# A minibinder against the strand and helix face of a DUF2093 domain protein

The most distinctive residue of this site is the target's only tryptophan, which sits in a strand between a tyrosine and an asparagine. The target is a DUF2093 domain-containing protein from Alphaproteobacteria, and the binder is a 90-residue minibinder.

Target sequence: MNSNLEKCAVIELYHGQFKIIEPGDYVLCSITKEKIPLEDLKYWNVDLQEIYSGPDVALKRYKEINEI

Starting design: GPPPRFYFRIRMRSLLAARLAARKVRRALRENGIVPDELMVNENAEVVIGMAGEPVVFRYDEKTKTLEVIGIEGEVLFVIDLKEAESAPQ

The tryptophan is W44. In the starting model, the binder's strand 1 ran beside it, with Y7 and R9 forming backbone-to-backbone hydrogen bonds to the target's W44 and K42. Binder residues from strands 3 and 4 and from two loops reached the surrounding surface, including the target helix that carries L59, Y62 and K63.

The structures and the outcomes described here are all model predictions, and none of them was measured. Whether any of these designs binds in reality is unknown. Each step altered the current lead, and its substitutions were carried forward only if predicted binding improved.

## Strand 1 and the loop before it

Step 1 made the substitution F6M. F6, in the binder's strand 1, lay against the target's Y52, R61, Y62 and I65, a largely greasy patch with one charged neighbor. The F6M variant was predicted to bind worse and was dropped. M6 kept Y52 and Y62 and gained N45 and A58, but lost R61 and I65. A likely reason is that methionine lacks the flat aromatic ring that phenylalanine offered to this patch.

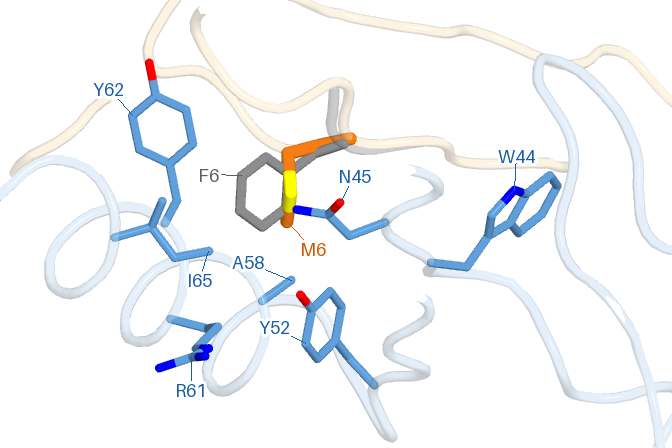
Close-up of F6M, with the old side chain in gray, the new one in orange and target residues including Y52, R61, Y62 and I65 in blue. The close-ups each come from a single predicted structure, whose polar contacts are dashed; only those that persist from model to model count as bonds in the text.

Step 2 made the substitution R5T. R5 sat in the loop leading into strand 1, where its backbone formed hydrogen bonds to the target's N45 and D47. The predicted binding outcome for R5T, with the current lead as the point of comparison, was a wash, and R5 stayed. The backbone bond to D47 remained while the one to N45 was lost. Since no side-chain contact was listed for R5, the exchange of a long charged residue for a small polar one probably cost little.

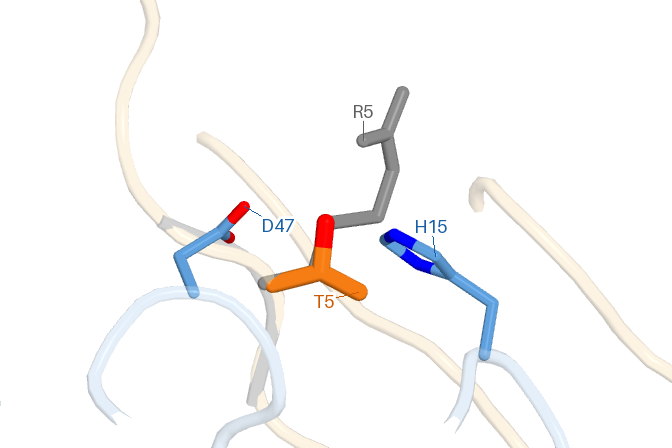
Close-up of R5T, with the target's H15 and D47 drawn.

## Strand 3 and the loop near the C-terminus

Step 3 made the substitution E46D. E46 was in the binder's strand 3 and had no steady contact with the target. My guess, following the model, was that E46D strengthened binding, and D46 was carried forward. D46 made no steady contact either. Elsewhere, the side chain of R9 gained a hydrogen bond to the backbone of the target's E39 and lost its packing against F18. Aspartate keeps the negative charge on a shorter side chain, but the contacts do not show why that should help.

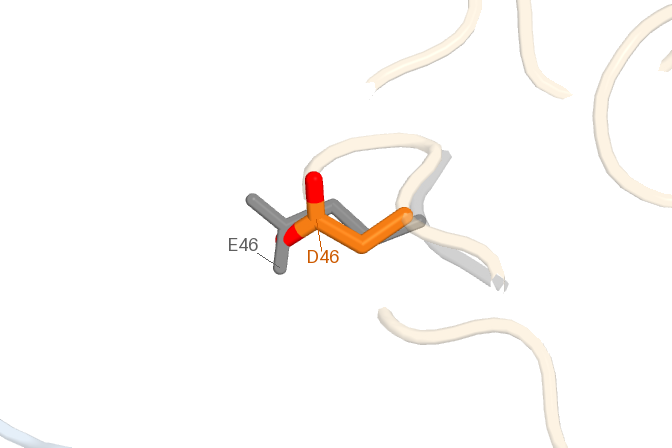
Close-up of E46D, where no target residue is close enough to be drawn.

Step 4 made the substitution I72L. I72, in a loop near the binder's C-terminus, nestled against the target's Y62, K63 and I68, and its backbone formed a hydrogen bond to K63. The I72L variant was predicted to bring neither gain nor loss, so I72 was retained. L72 reproduced every one of these contacts. The two side chains are similar in size and equally greasy, which probably explains the result.

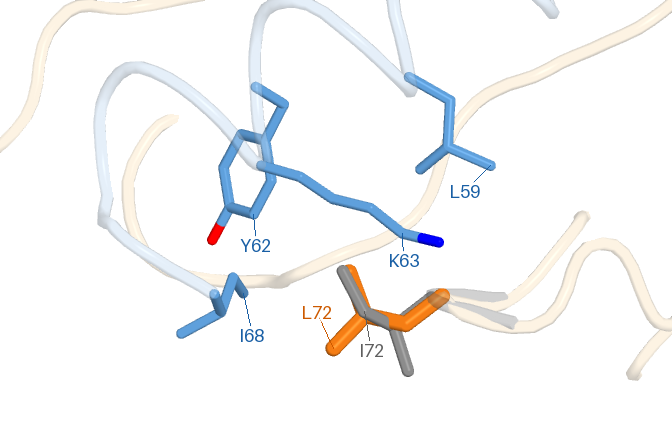
Close-up of I72L, with the target's L59, Y62, K63 and I68 drawn.

Step 5 made the substitution I72A at the same position, where I72 had the contacts just described. The predicted binding outcome for I72A, with the current lead as the point of comparison, was again a wash, and I72 stayed. A72 lost the side-chain packing but kept the backbone hydrogen bond to K63, while F6 gained contact with the target's N45. The surviving backbone bond may matter more here than the bulk of the side chain.

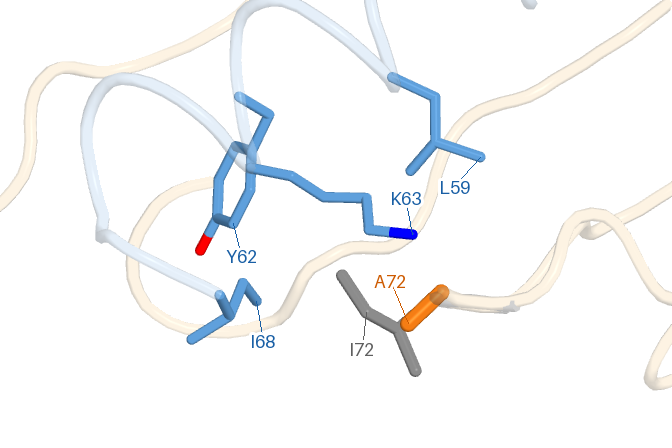
Close-up of I72A, with the target's L59, Y62, K63 and I68 drawn.

## The K42 and Y43 surface and the flanking loops

Step 6 made the substitution F8Y. F8, in strand 1, rested on the target's K42 and Y43. My guess, following the model, was that F8Y weakened binding, and F8 was kept. Y8 touched the same two residues, so the contact list does not account for the loss. The added hydroxyl makes the ring more polar, which may suit this spot less well.

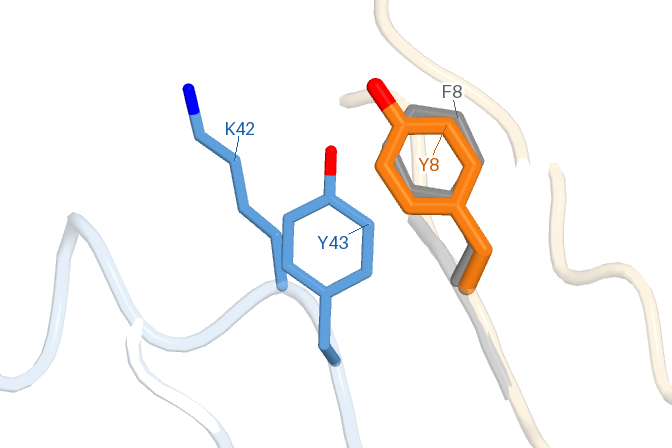
Close-up of F8Y, with the target's K42 and Y43 drawn.

Step 7 combined R5T with G74Y. The backbone of R5 held hydrogen bonds to the target's N45 and D47, while G74, in the loop near the C-terminus, only grazed L59. The R5T and G74Y variant was predicted to bind better, and both substitutions were carried forward. T5 kept both backbone bonds, and Y74 now lay against D56 and L59. A large aromatic side chain can cover surface that glycine cannot, so Y74 is the likelier source of the gain. R5T alone had made no predicted difference in an earlier background, but G74Y was never tried by itself.

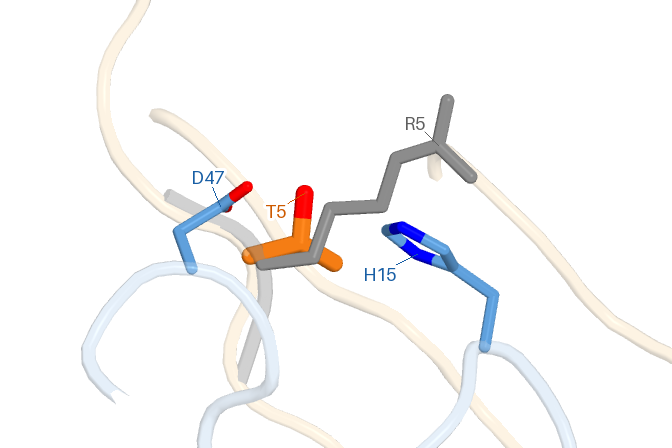
Close-up of R5T, with the target's H15 and D47 drawn.

## Residue 9 and strand 4

Step 8 combined R9E with R59A. The side chain of R9 formed hydrogen bonds to the backbone of the target's E39 and L41 and packed against W44, while its backbone paired with K42. R59, in strand 4, leaned on P55. The predicted binding outcome for the pair, with the current lead as the point of comparison, was a large loss, and both arginines stayed. The model placed neither new residue reliably enough for contacts to be read. R9E reverses a charge at a well-connected position, which is a plausible cause, though the pair does not separate the two effects.

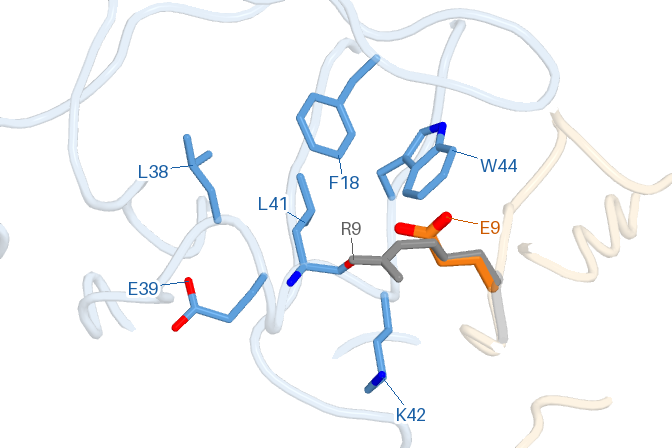
Close-up of R9E, with target residues including E39, L41, K42 and W44 drawn.

Step 9 made the substitution R9W. R9 had the same contacts as before, with E39, L41, K42 and W44. My guess, following the model, was that R9W weakened binding severely, and R9 was retained. No dependable placement of W9 emerged. Tryptophan is large and aromatic but uncharged, so it probably could not replace arginine's charge and multiple hydrogen bonds.

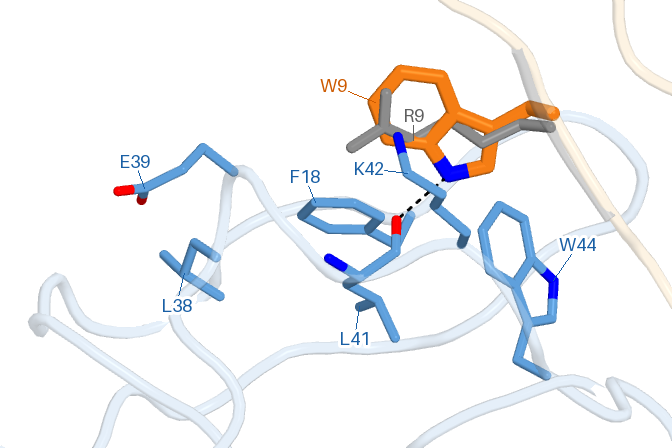
Close-up of R9W, with target residues including E39, L41, K42 and W44 drawn.

Step 10 made the substitution F58Y. F58, in strand 4, formed a backbone hydrogen bond to the target's Y43, and no contact was listed for its side chain. The F58Y variant was predicted to bind about as well as the current lead, and F58 stayed. Y58 kept the backbone bond. The binder's G53 gained a backbone hydrogen bond to Y62, while R9 lost its bond to the backbone of E39. With no target contact from the side chain, an added hydroxyl probably had little to disturb.

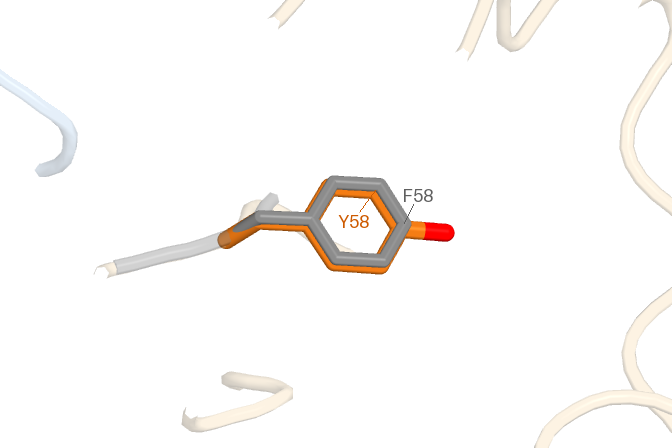
Close-up of F58Y, where no target residue is close enough to be drawn.

Step 11 combined E54Q with R59N. E54, in the loop before strand 4, came only marginally near the target's Y62, and R59 packed against P55. The predicted binding outcome for the pair, with the current lead as the point of comparison, was a wash, and neither substitution was carried forward. Q54 stayed at the margin of Y62, and N59 still touched P55. The loss of charge at both positions apparently mattered little, at least when the two changes were made together.

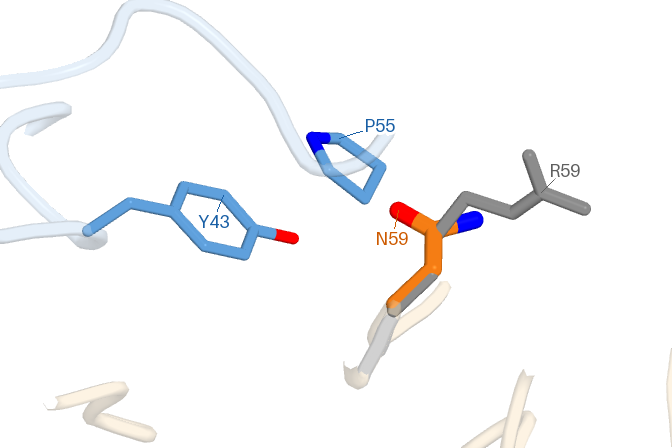
Close-up of R59N, with the target's Y43 and P55 drawn.

Step 12 made the substitution R9Y. R9 again supplied side-chain hydrogen bonds to the backbone of E39 and L41, packing against W44 and backbone pairing with K42. My guess, following the model, was that R9Y weakened binding by a wide margin, and R9 stayed. The position of Y9 was too uncertain to interpret. Tyrosine has a polar hydroxyl but no positive charge, and that was probably not enough here.

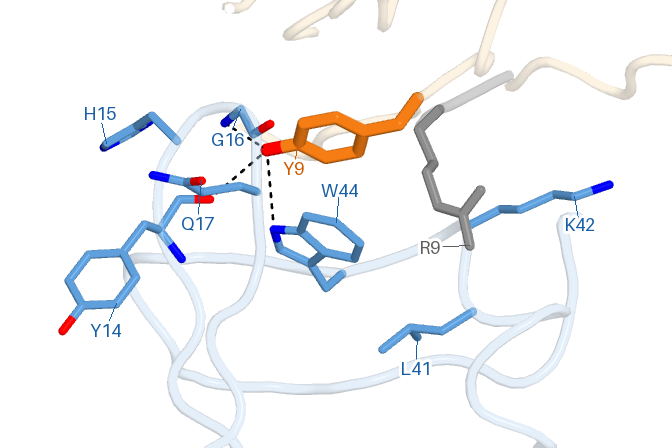
Close-up of R9Y, with target residues including H15, G16, L41, K42 and W44 drawn.

## Along strand 1 and its neighbors

Step 13 made the substitution F8L. F8 covered the target's K42 and Y43. The F8L variant was predicted to bind far worse and was dropped. L8 still touched both residues. Around it, Y7 gained G16, but F6 lost R61, V48 lost W44, and the side chain of N42 lost its hydrogen bond to the backbone of G16. Leucine is smaller than phenylalanine and not aromatic, which may have left this part of the interface less well supported.

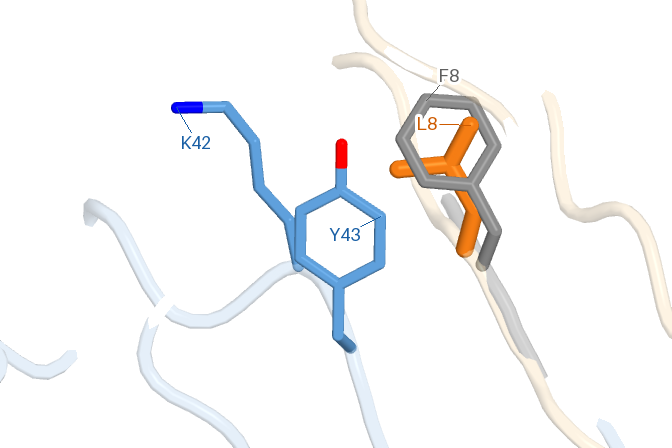
Close-up of F8L, with the target's K42 and Y43 drawn.

Step 14 combined T5Y with R9D. The backbone of T5 held hydrogen bonds to N45 and D47, and R9 had its usual contacts with E39, L41, K42 and W44. The predicted binding outcome for the pair, with the current lead as the point of comparison, was a large loss, so T5 and R9 were kept. Neither new residue could be placed with confidence. Replacing a positive side chain with a short negative one is a plausible cause, but any contribution from T5Y remains unknown.

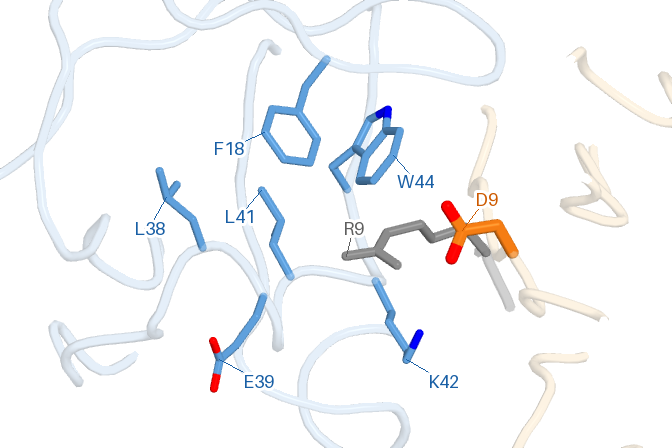
Close-up of R9D, with target residues including E39, L41, K42 and W44 drawn.

Step 15 combined Y7F with R9L. Y7 formed a hydrogen bond to the target's H15, lay against H15, W44 and V46, and paired with W44 through its backbone. R9 made the contacts already described. My guess, following the model, was that the pair weakened binding greatly, and neither substitution was carried forward. F7 lost the bond to H15 but kept the packing and added G16. L9 kept the backbone pairing with K42 and packed on K42 and W44, but lost the side-chain bonds to E39 and L41. F6 also lost R61, and N42 lost its bond to G16. Both changes removed polar groups, and the pair cannot show which one mattered more.

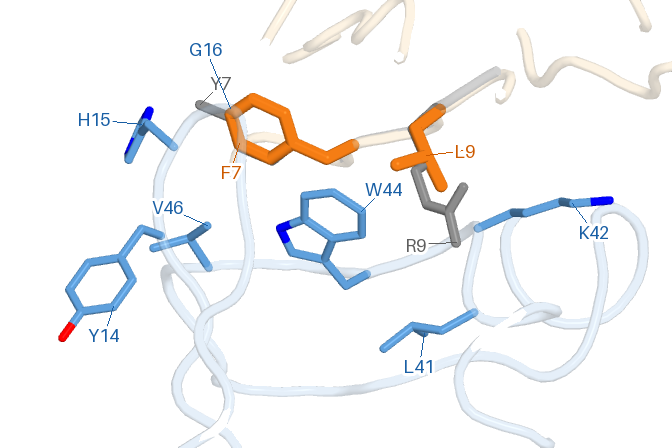
Close-up of Y7F and R9L, with target residues including H15, K42, W44 and V46 drawn.

Step 16 combined Y7V with E43I. Y7 had the contacts with H15, W44 and V46 given above, and E43, in a binder loop, was only just within reach of Q17. The Y7V and E43I variant was predicted to bring no gain and no loss, and Y7 and E43 stayed. V7 kept W44 through packing and backbone pairing but lost H15 and V46, and I43 had no steady contact. T5 then packed on H15 and paired with V46 through its backbone, and E38 formed a hydrogen bond to H15, while V48 lost W44. These new contacts may have made up for the smaller side chain.

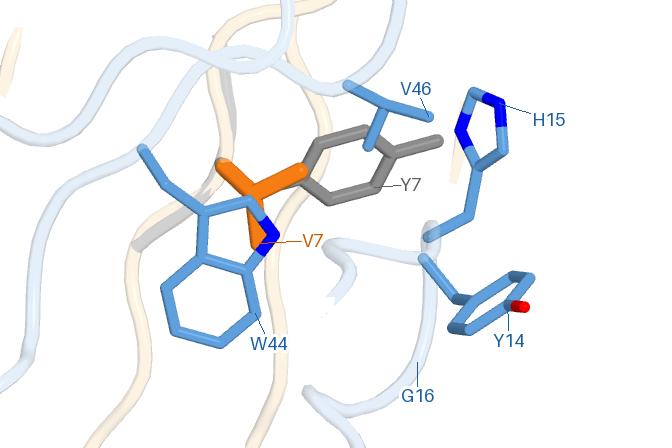
Close-up of Y7V, with target residues including H15, G16, W44 and V46 drawn.

Step 17 combined T5K with R59H. The backbone of T5 was bonded to N45 and D47, and R59 rested on P55. The predicted binding outcome for the pair, with the current lead as the point of comparison, was a wash, and neither substitution was carried forward. K5 kept both backbone bonds and H59 kept P55, while the binder's M40 gained contact with G16. Because the original contacts survived, the new side chains probably changed little.

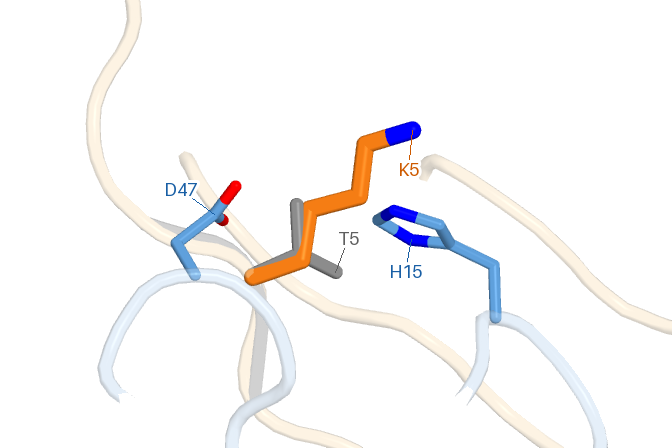
Close-up of T5K, with the target's H15 and D47 drawn.

The best design overall was therefore the lead set at step 7, which carried E46D, R5T and G74Y. It was predicted to bind far better than the starting design, and its modelled interface was confident.

Final design: GPPPTFYFRIRMRSLLAARLAARKVRRALRENGIVPDELMVNENADVVIGMAGEPVVFRYDEKTKTLEVIGIEYEVLFVIDLKEAESAPQ

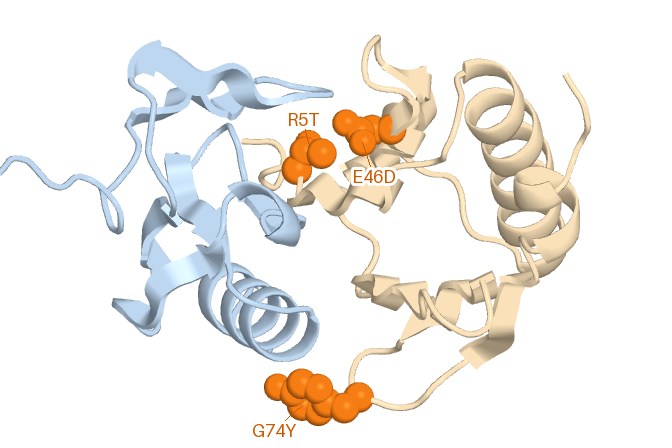
The whole final complex, with the target in pale blue, the binder in pale orange and the side chains that differ from the start as orange spheres.

## What this target wants from a binder

The predictions favor a binder strand laid along the target's K42 to N45 segment, and the side chains of that strand carry much of the interface. Position 9 was the most demanding. Arginine was the only residue there that kept its rank, and tryptophan and tyrosine each brought a large predicted loss on their own. Glutamate, aspartate and leucine also fared badly, though always alongside a second change. A long, positively charged side chain that can bond to the backbone of E39 and L41 is favored, and acidic, aromatic or purely greasy replacements are best avoided.

Positions 6 and 8 favor phenylalanine. Methionine at 6 and tyrosine at 8 were predicted to be worse, and leucine at 8 much worse. Position 7 appears more forgiving, since valine held its rank when paired with E43I. Phenylalanine there was seen only beside R9L.

Position 5 works through its backbone. Arginine, threonine and lysine looked equivalent there, although lysine was tested only with R59H. Position 72 likewise accepted isoleucine, leucine or alanine while its backbone bond to K63 held. Tyrosine at 58 was neutral, as were asparagine and histidine at 59 within their pairs.

Near the C-terminus, the predictions favor a large aromatic residue at 74 to cover D56 and L59, with the reservation that it arrived together with R5T. Aspartate is favored over glutamate at 46, for reasons the contacts leave open. P4, V48, P55 and V57 also touch the target in the final model, but they were never varied, so how much they matter remains untested.